Nanobody variants against a polysaccharide deacetylase

The target is a polysaccharide deacetylase from a Cloacimonadota bacterium, possibly just one domain of it.

Target sequence: MFDFTLKIYGELLTNLRKAGYKFQRIEDYIQAPLDKVVLLRHDVDLRSYSALRLARFEARLGIKSTYYFRVVKQSFNPRIIRDIVKLGHEVGYHYEDLATHD

Starting nanobody, numbered sequentially along the chain like the target: QVQLVESGGGLVQPGGSLRLSCAASGINIRFYAVGWYRQAPGKQRELVARSYPDGGTEYADSVKGRFTISRDNDKSTVYLQMNSLKPEDTAVYYCNIHLHHGGIYIDLISWGQGTQVTVSS

Co-folded model of the target and the binder:
């Protein structure tokens, strides 16, 4: 089974950089795409603090990515979202068209 | 190093068939989604088909029933069988790697590669 730890994630990102890939936030790619790019997108459902930890990890590597937050009580934390934006990441919101909370 | 090489393009008549190959090196495609995109002159790049590690697939509406994506994990290769080809399928075809795990999506995009498909009588 593939196990996605921060160590394995960091090794993947570092190896991609060594292979000549650049990292772009999605909006930056839409406006001005580079030739060899990794786009990172994070769907944040429940664990907003885990998203901040990941955002800090990426920022320490000099990487800016994109975080989409689900608009529900569990994942919507304005302080965490602001901290992620301060690190240089793009933030967006994932709205539930057919949410099935019962 | 991670590298994807597209091949199998060519000139065919309308109604013809082609089989595209995406050969991967430096990565084990068993764990990754691999997708085919195409770009016609003056148009934006669009998703054509995607193969997922669990055996799932998805197709653009314009190619459903005509194109089939498949994979051979032992050869690290993903195929696109294109049948009943039409002039509007004319484009450069690209493959990419997509990883989705634990809410993280990773897309590897490399411009300048591809295989040309031309459908003309």
């Amino acid at each position: 089974m593939f196990d996605f730890t921060l160590k394995i994630y960091g090794e993947l990102l570092t190896n991609l950089r060594k292979a000549g890939y650049k990292f772009q936030r999605i909006e930056d790619y839409i406006q001005a795409p580079l030739d060899k790019v990794v786009l990172l997108r994070h769907d944040v459902d429940l664990r907003s603090y885990s998203a901040l930890r990941l955002a800090r990890f990426e920022a320490r590597l000099g990487i800016k990515s994109t975080y989409y937050f689900r608009v529900v009580k569990q994942s919507f934390n304005p302080r965490i979202i602001r901290d992620i934006v301060k690190l240089g990441h793009e933030v967006g919101y994932h709205y539930e068209d057919l949410a099935t909370h019962d | 190093q991670v590298q994807l090489v597209e091949s199998g393009g060519g000139l065919v008549q309308p109604g013809g068939s082609l089989r595209l190959s995406c050969a991967a090196s430096g990565i084990n495609i068993r764990f990754y989604a691999v997708g085919w995109y195409r770009q016609a002159p003056g148009k934006q790049r669009e998703l054509v088909a995607r193969s997922y590690p669990d055996g799932g697939t998805e197709y653009a509406d314009s190619v459903k029933g005509r194109f089939t994506i498949s994979r051979d994990n032992d050869k690290s290769t993903v195929y696109l069988q294109m049948n009943s080809l039409k002039p509007e399928d004319t484009a450069v075809y690209y493959c990419n790697i997509h990883l989705h795990h634990g809410g993280i999506y990773i897309d590897l995009i490399s411009w300048g590669q591809g295989t040309q498909v031309t459908v003309s009588s």

All structures and effects on binding described here are computed predictions, not measurements.

Variant 1. I109S, in the nanobody's CDR3, ranks lower than the starting design, which remains the template. The isoleucine lies against target Y29 and L39, and its backbone hydrogen-bonds to that of target V37. With serine, the model cannot place the nanobody reliably. A small polar side chain probably leaves this hydrophobic patch poorly covered.

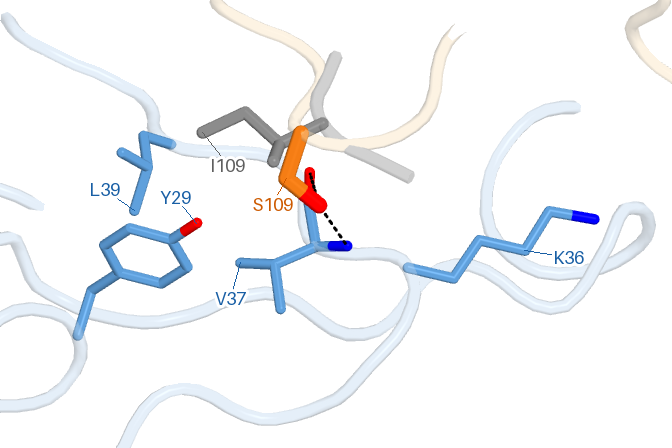
I109S near target Y29, V37 and L39, with the old side chain gray, the new one orange and target residues blue. These views use one predicted model apiece and draw its polar contacts as dashes; the text goes by what most predictions agree on, which may be fewer bonds.

Variant 2. The CDR3 changes G103S and D107P together rank far lower and are dropped. In the template, G103 and D107 form backbone hydrogen bonds with target D43 and L39, respectively. The variant has no dependable pose. Proline lacks an amide hydrogen and could disrupt the pairing with L39, but the effects of the two changes cannot be separated.

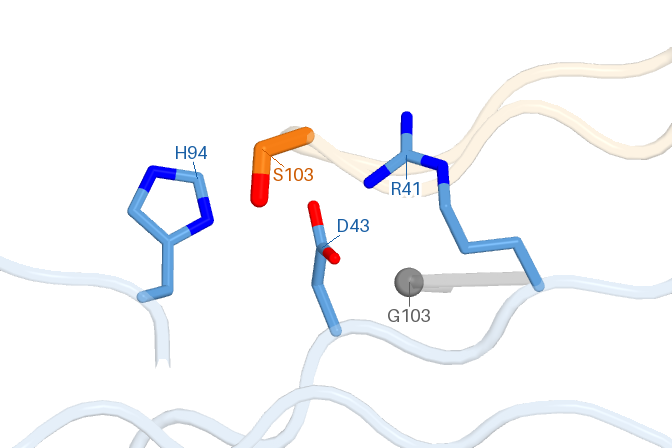
G103S overlaid on the template pose, near target R41, D43 and H94.

Variant 3. With I106P in CDR3, the design ranks far lower, so isoleucine stays. It rests on target Y9 and L40, between nanobody residues that pair with the target's strand. The proline variant's placement is uncertain. The ring likely distorts this extended stretch of backbone while offering less hydrophobic reach.

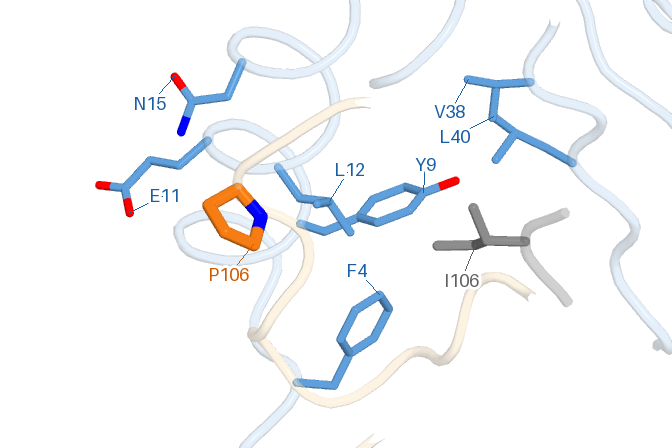
I106P overlaid on the template pose, with target F4, Y9, L12 and L40 among the surrounding residues.

Variant 4. Combining I104W and I106V in CDR3 gives a far lower rank, and neither is kept. The template's I104 nestles among target F4, Y9, H42 and L54, while I106 meets Y9 and L40. No reliable complex emerges for the pair. Tryptophan may crowd its site and valine may underfill its own, though either change alone could be responsible.

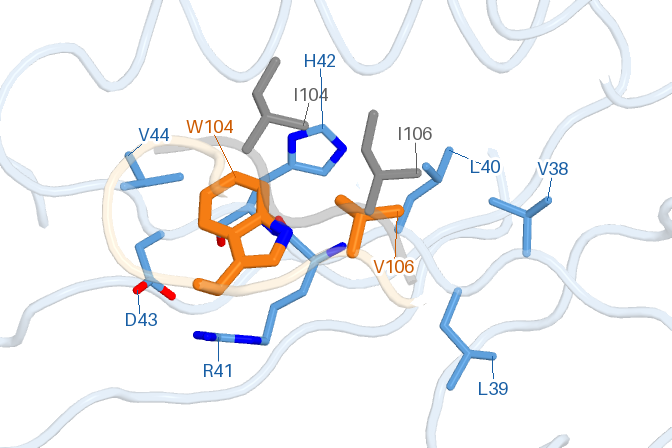
I104W and I106V overlaid on the template pose, beside target V38 through V44.

Variant 5. L99P, near the start of CDR3, ranks far lower and is discarded. The leucine presses against target F4, whereas the proline variant has no trustworthy binding position. Proline may both give up that hydrophobic contact and alter how the loop leaves the framework.

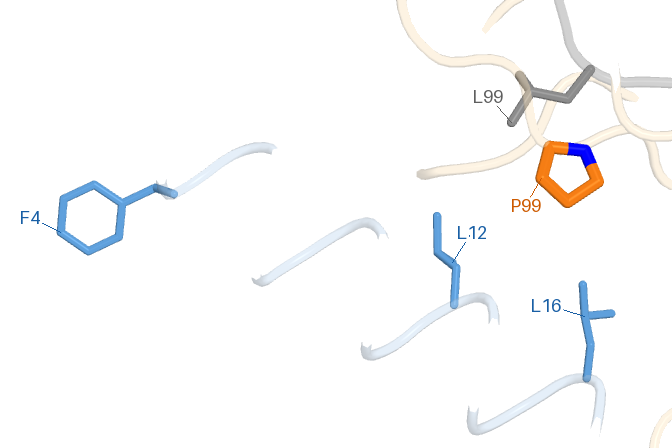
L99P with target F4, L12 and L16.

Variant 6. I109F in CDR3 ranks higher and becomes the template. Phenylalanine keeps the isoleucine's contacts with target Y29 and L39 and the backbone hydrogen bond to V37, and it also packs against V37. The broad ring seems to cover this nonpolar patch more fully, which fits the poorer result with serine.

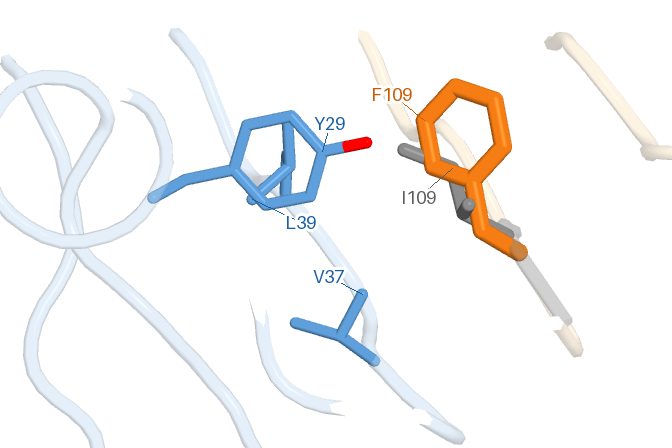
I109F with target Y29, V37 and L39.

Variant 7. F31I in CDR1 and H101S in CDR3 together rank higher, and both enter the template. Neither residue at position 31 holds a consistent target contact in this comparison. H101 leans on target F4, while S101 touches both F2 and F4 and hydrogen-bonds to the backbone of F2. The nanobody's I106 also gains contact with F4. A small hydroxyl-bearing side chain plausibly suits this target loop, but neither change is tested alone, so the gain belongs to the pair.

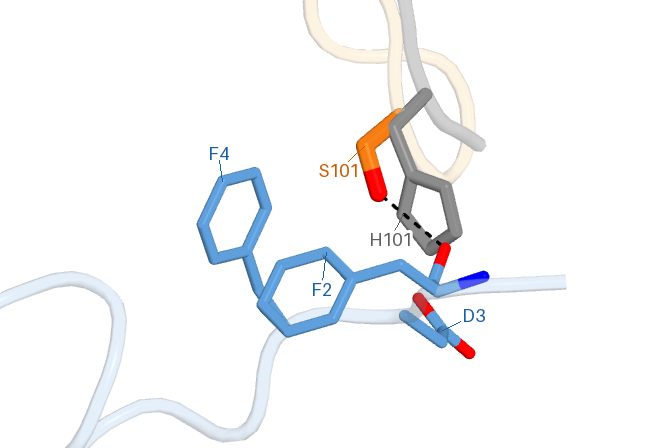
H101S with target F2, D3 and F4.

Variant 8. Shortening a CDR3 side chain with L108V ranks higher, and the change is carried forward. Valine touches the same target residues as leucine: L16, Y21 and V38. Nearby, the nanobody's I106 picks up contact with target Y9. Valine favors extended backbones, and its compact shape may let this segment settle more closely against the target.

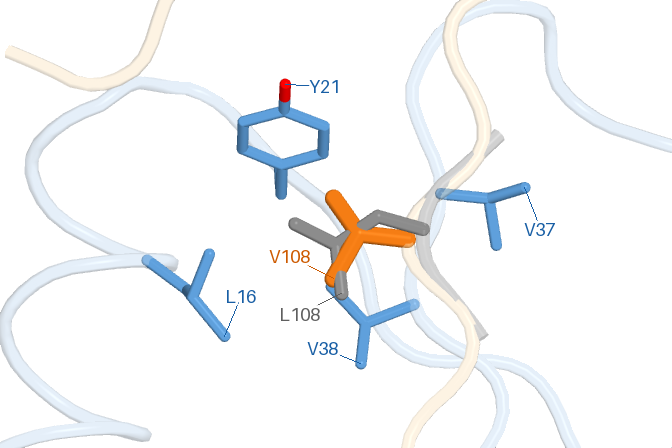
L108V with target L16, Y21, V37 and V38.

Variant 9. Y105L in CDR3 ranks far lower, leaving the template unchanged. The tyrosine pairs with target R41 through the backbone and lays its side chain against R41 and D43. With leucine, the binding mode is unresolved. A purely nonpolar side chain is probably a poor partner for these charged residues.

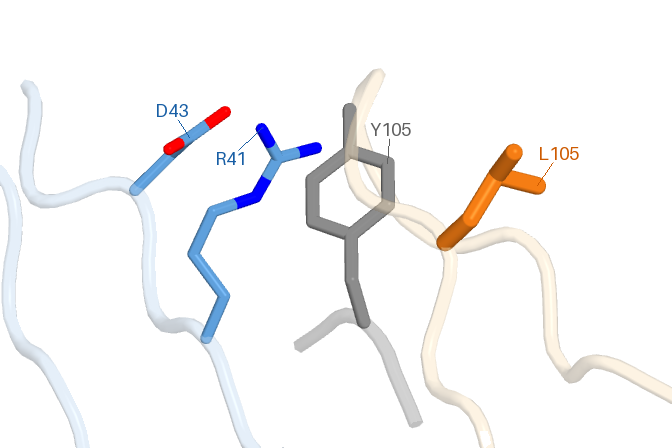
Y105L overlaid on the template pose, beside target R41 and D43.

Variant 10. The design carrying D107F and S110T, both in CDR3, ranks far lower and is set aside. F107 retains the backbone hydrogen bond to target L39 and adds packing against it. T110 hydrogen-bonds to target Y21, where S110 only grazes Y21 and D35. Elsewhere, the nanobody's V2 loses contact with target Y21, and its V108 with target V38. The local gains may come at the cost of the neighboring fit, though neither change can be singled out.

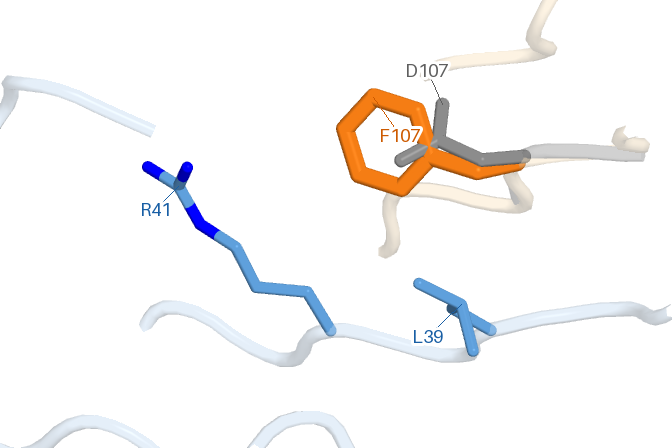
D107F with target L39 and R41.

Variant 11. S101L in CDR3 ranks far lower, and serine is retained. S101 hydrogen-bonds to the backbone of target F2 and touches F4. Leucine instead meets target F2, T5, L6, Y9 and L54, with the nanobody in a different pose. It cannot make the side-chain hydrogen bond, and its new contacts apparently fail to compensate for the original arrangement.

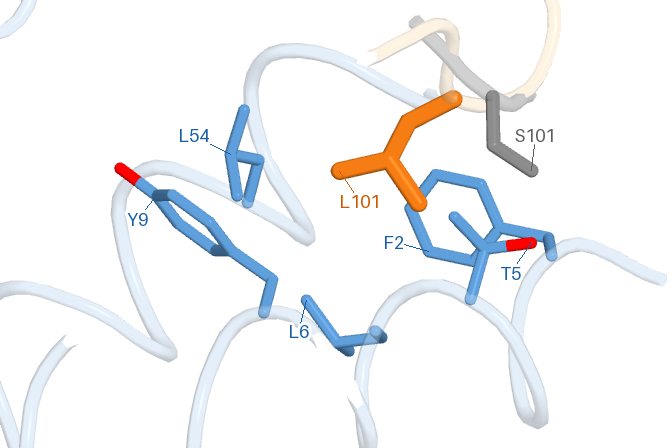
S101L with target F2, T5, L6, Y9 and L54, the old binder overlaid on the new pose.

Variant 12. The conservative CDR3 change D107E ranks lower and is not adopted. Aspartate and glutamate carry the same charge, and both make the backbone hydrogen bond to target L39. The contacts do not explain the difference.

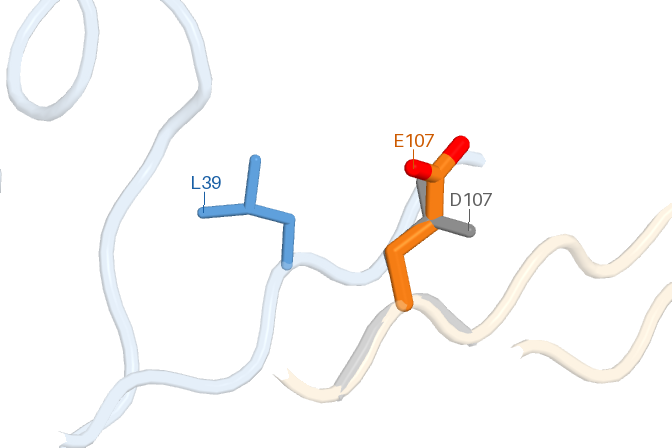
D107E with target L39.

Variant 13. Removing a hydroxyl from CDR3 with Y105F ranks far lower, so the template keeps tyrosine. Y105 has its backbone bond to target R41 and packs against R41 and D43, but the phenylalanine variant cannot be positioned with confidence. Taken with the leucine result, this suggests that the polar tip matters beside these charges, although no specific hydrogen bond from it is identified.

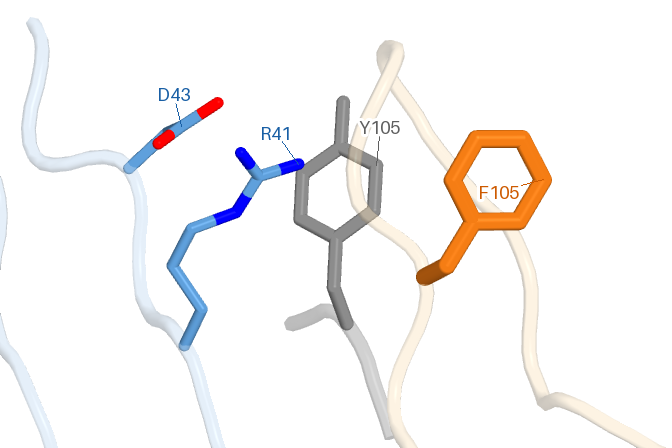
Y105F overlaid on the template pose, beside target R41 and D43.

Variant 14. I104G in CDR3 ranks far lower and is rejected. In the current template, the isoleucine fits among target Y9, H42 and L54. Without its side chain, the model finds no convincing pose. Glycine presumably empties this site and loosens the loop, and the earlier variant containing tryptophan gives no sign that more bulk helps.

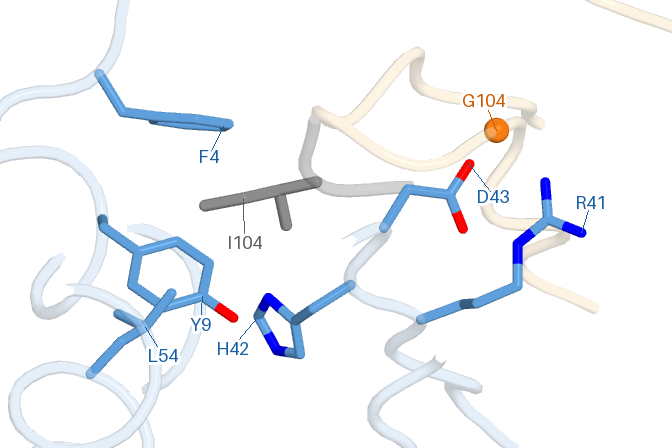
I104G overlaid on the template pose, among target F4, Y9, R41, H42, D43 and L54.

Variant 15. A far lower rank follows V108Y in CDR3, and valine stays. The valine sits among target L16, Y21 and V38, while the tyrosine variant has no well-defined placement. Since valine also outranks leucine, this pocket appears to suit a compact hydrophobic group and may lack room for a phenol ring.

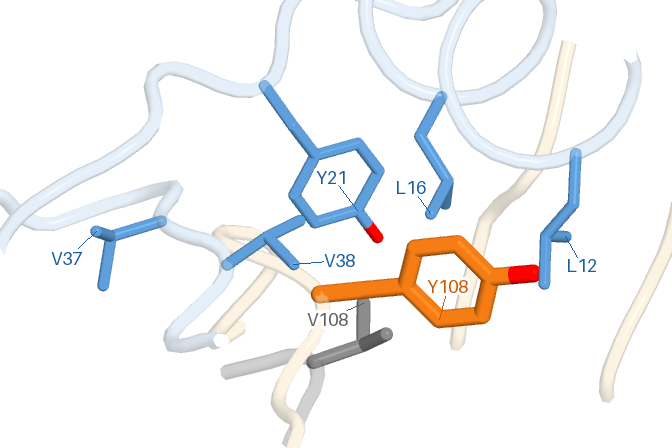
V108Y overlaid on the template pose, near target L12, L16, Y21, V37 and V38.

Variant 16. F109V in CDR3 ranks far lower and is not carried forward. The backbone hydrogen bond to target V37 survives, but the ring's packing against V37 and L39 disappears. The nanobody's V108 also loses touch with target V38. Alongside serine, isoleucine and phenylalanine, this result suggests that the position needs both hydrophobic character and enough reach.

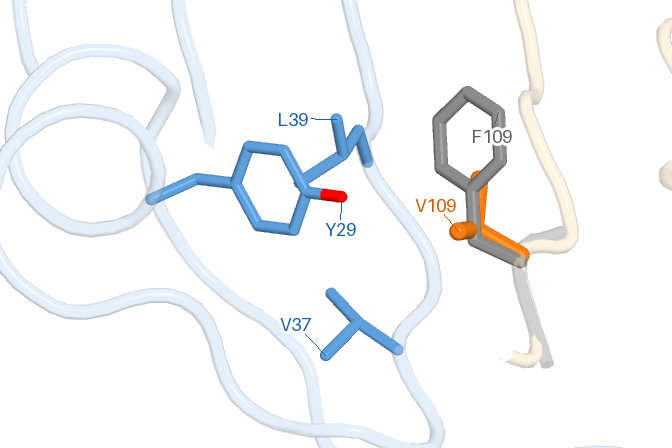
F109V with target Y29, V37 and L39.

Variant 17. G103H in CDR3 ranks about level with the template, which keeps glycine. Histidine preserves the backbone pairing with target D43 and adds a side-chain hydrogen bond to that residue's backbone. There is evidently room for a side chain here, but the extra bond brings no clear predicted gain.

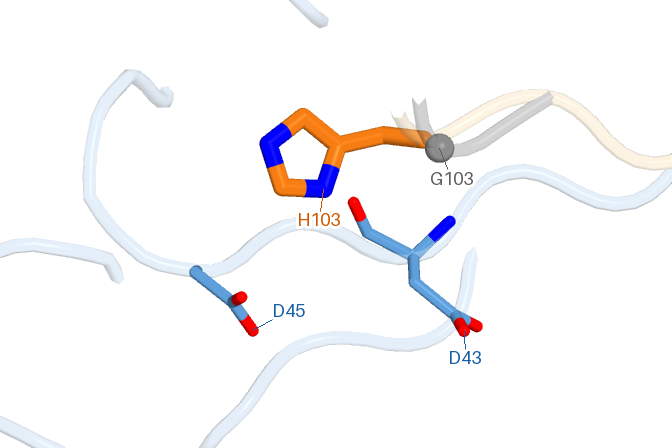
G103H with target D43 and D45.

Variant 18. G103V, at the same CDR3 position, ranks far lower and is dropped. Glycine makes the backbone hydrogen bond to target D43, whereas valine leaves the pose in doubt. Because histidine is tolerated, size alone is an unlikely cause. Valine branches close to the backbone, which may hinder the shape the loop needs here.

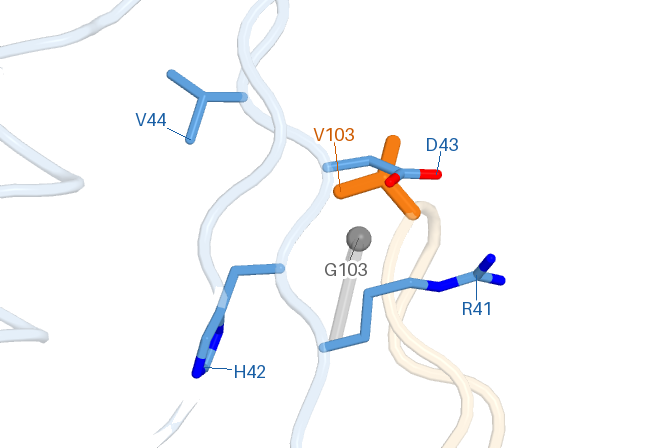
G103V overlaid on the template pose, beside target R41, H42, D43 and V44.

The best design overall is variant 8, which carries F31I, H101S, L108V and I109F. It ranks far higher than the starting nanobody, and its interface is predicted with confidence.

Final sequence: QVQLVESGGGLVQPGGSLRLSCAASGINIRIYAVGWYRQAPGKQRELVARSYPDGGTEYADSVKGRFTISRDNDKSTVYLQMNSLKPEDTAVYYCNIHLHSGGIYIDVFSWGQGTQVTVSS

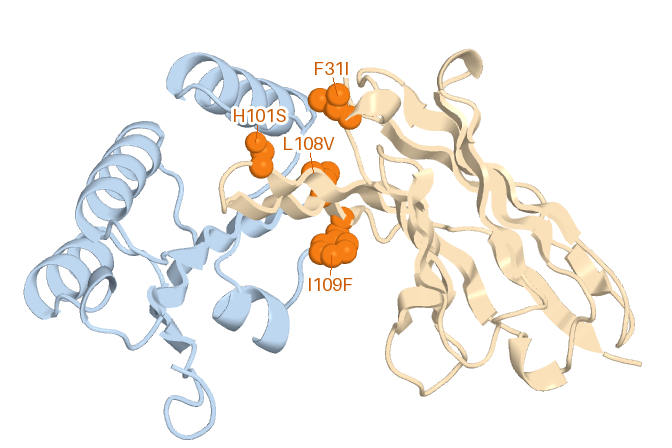
The whole final complex, with the target pale blue, the nanobody pale orange and the side chains that differ from the start as orange spheres.

For this target, the predictions favor an extended CDR3 running alongside the strand from K36 to D43. Nanobody positions 103, 105, 107 and 109 make backbone hydrogen bonds with target D43, R41, L39 and V37, respectively. Framework W111 continues the pairing at target D35 and also hydrogen-bonds to Y29.

Along this segment, the favored hydrophobic side chains are matched to each site: isoleucine at 104 against target Y9, H42 and L54, isoleucine at 106 against F4, Y9 and L40, compact valine at 108 against L16, Y21 and V38, and the larger phenylalanine at 109 against V37 and L39. Position 105 prefers tyrosine, hydroxyl included, beside target R41 and D43. Aspartate fares best at 107, and position 103 accepts glycine or histidine.

At the target's N-terminal loop, the predictions favor leucine at nanobody position 99 against F2 and F4, and serine at 101 bonding to the backbone of F2. The nanobody's I31 also touches F2, though its benefit and that of S101 are seen only together.

The predictions argue against proline at 99 or within the paired segment, valine at 103, glycine at 104, leucine at 101, leucine or phenylalanine at 105, a bulky ring at 108 and short side chains at 109. New contacts appear worthwhile only when the backbone pairing and the surrounding packing stay intact.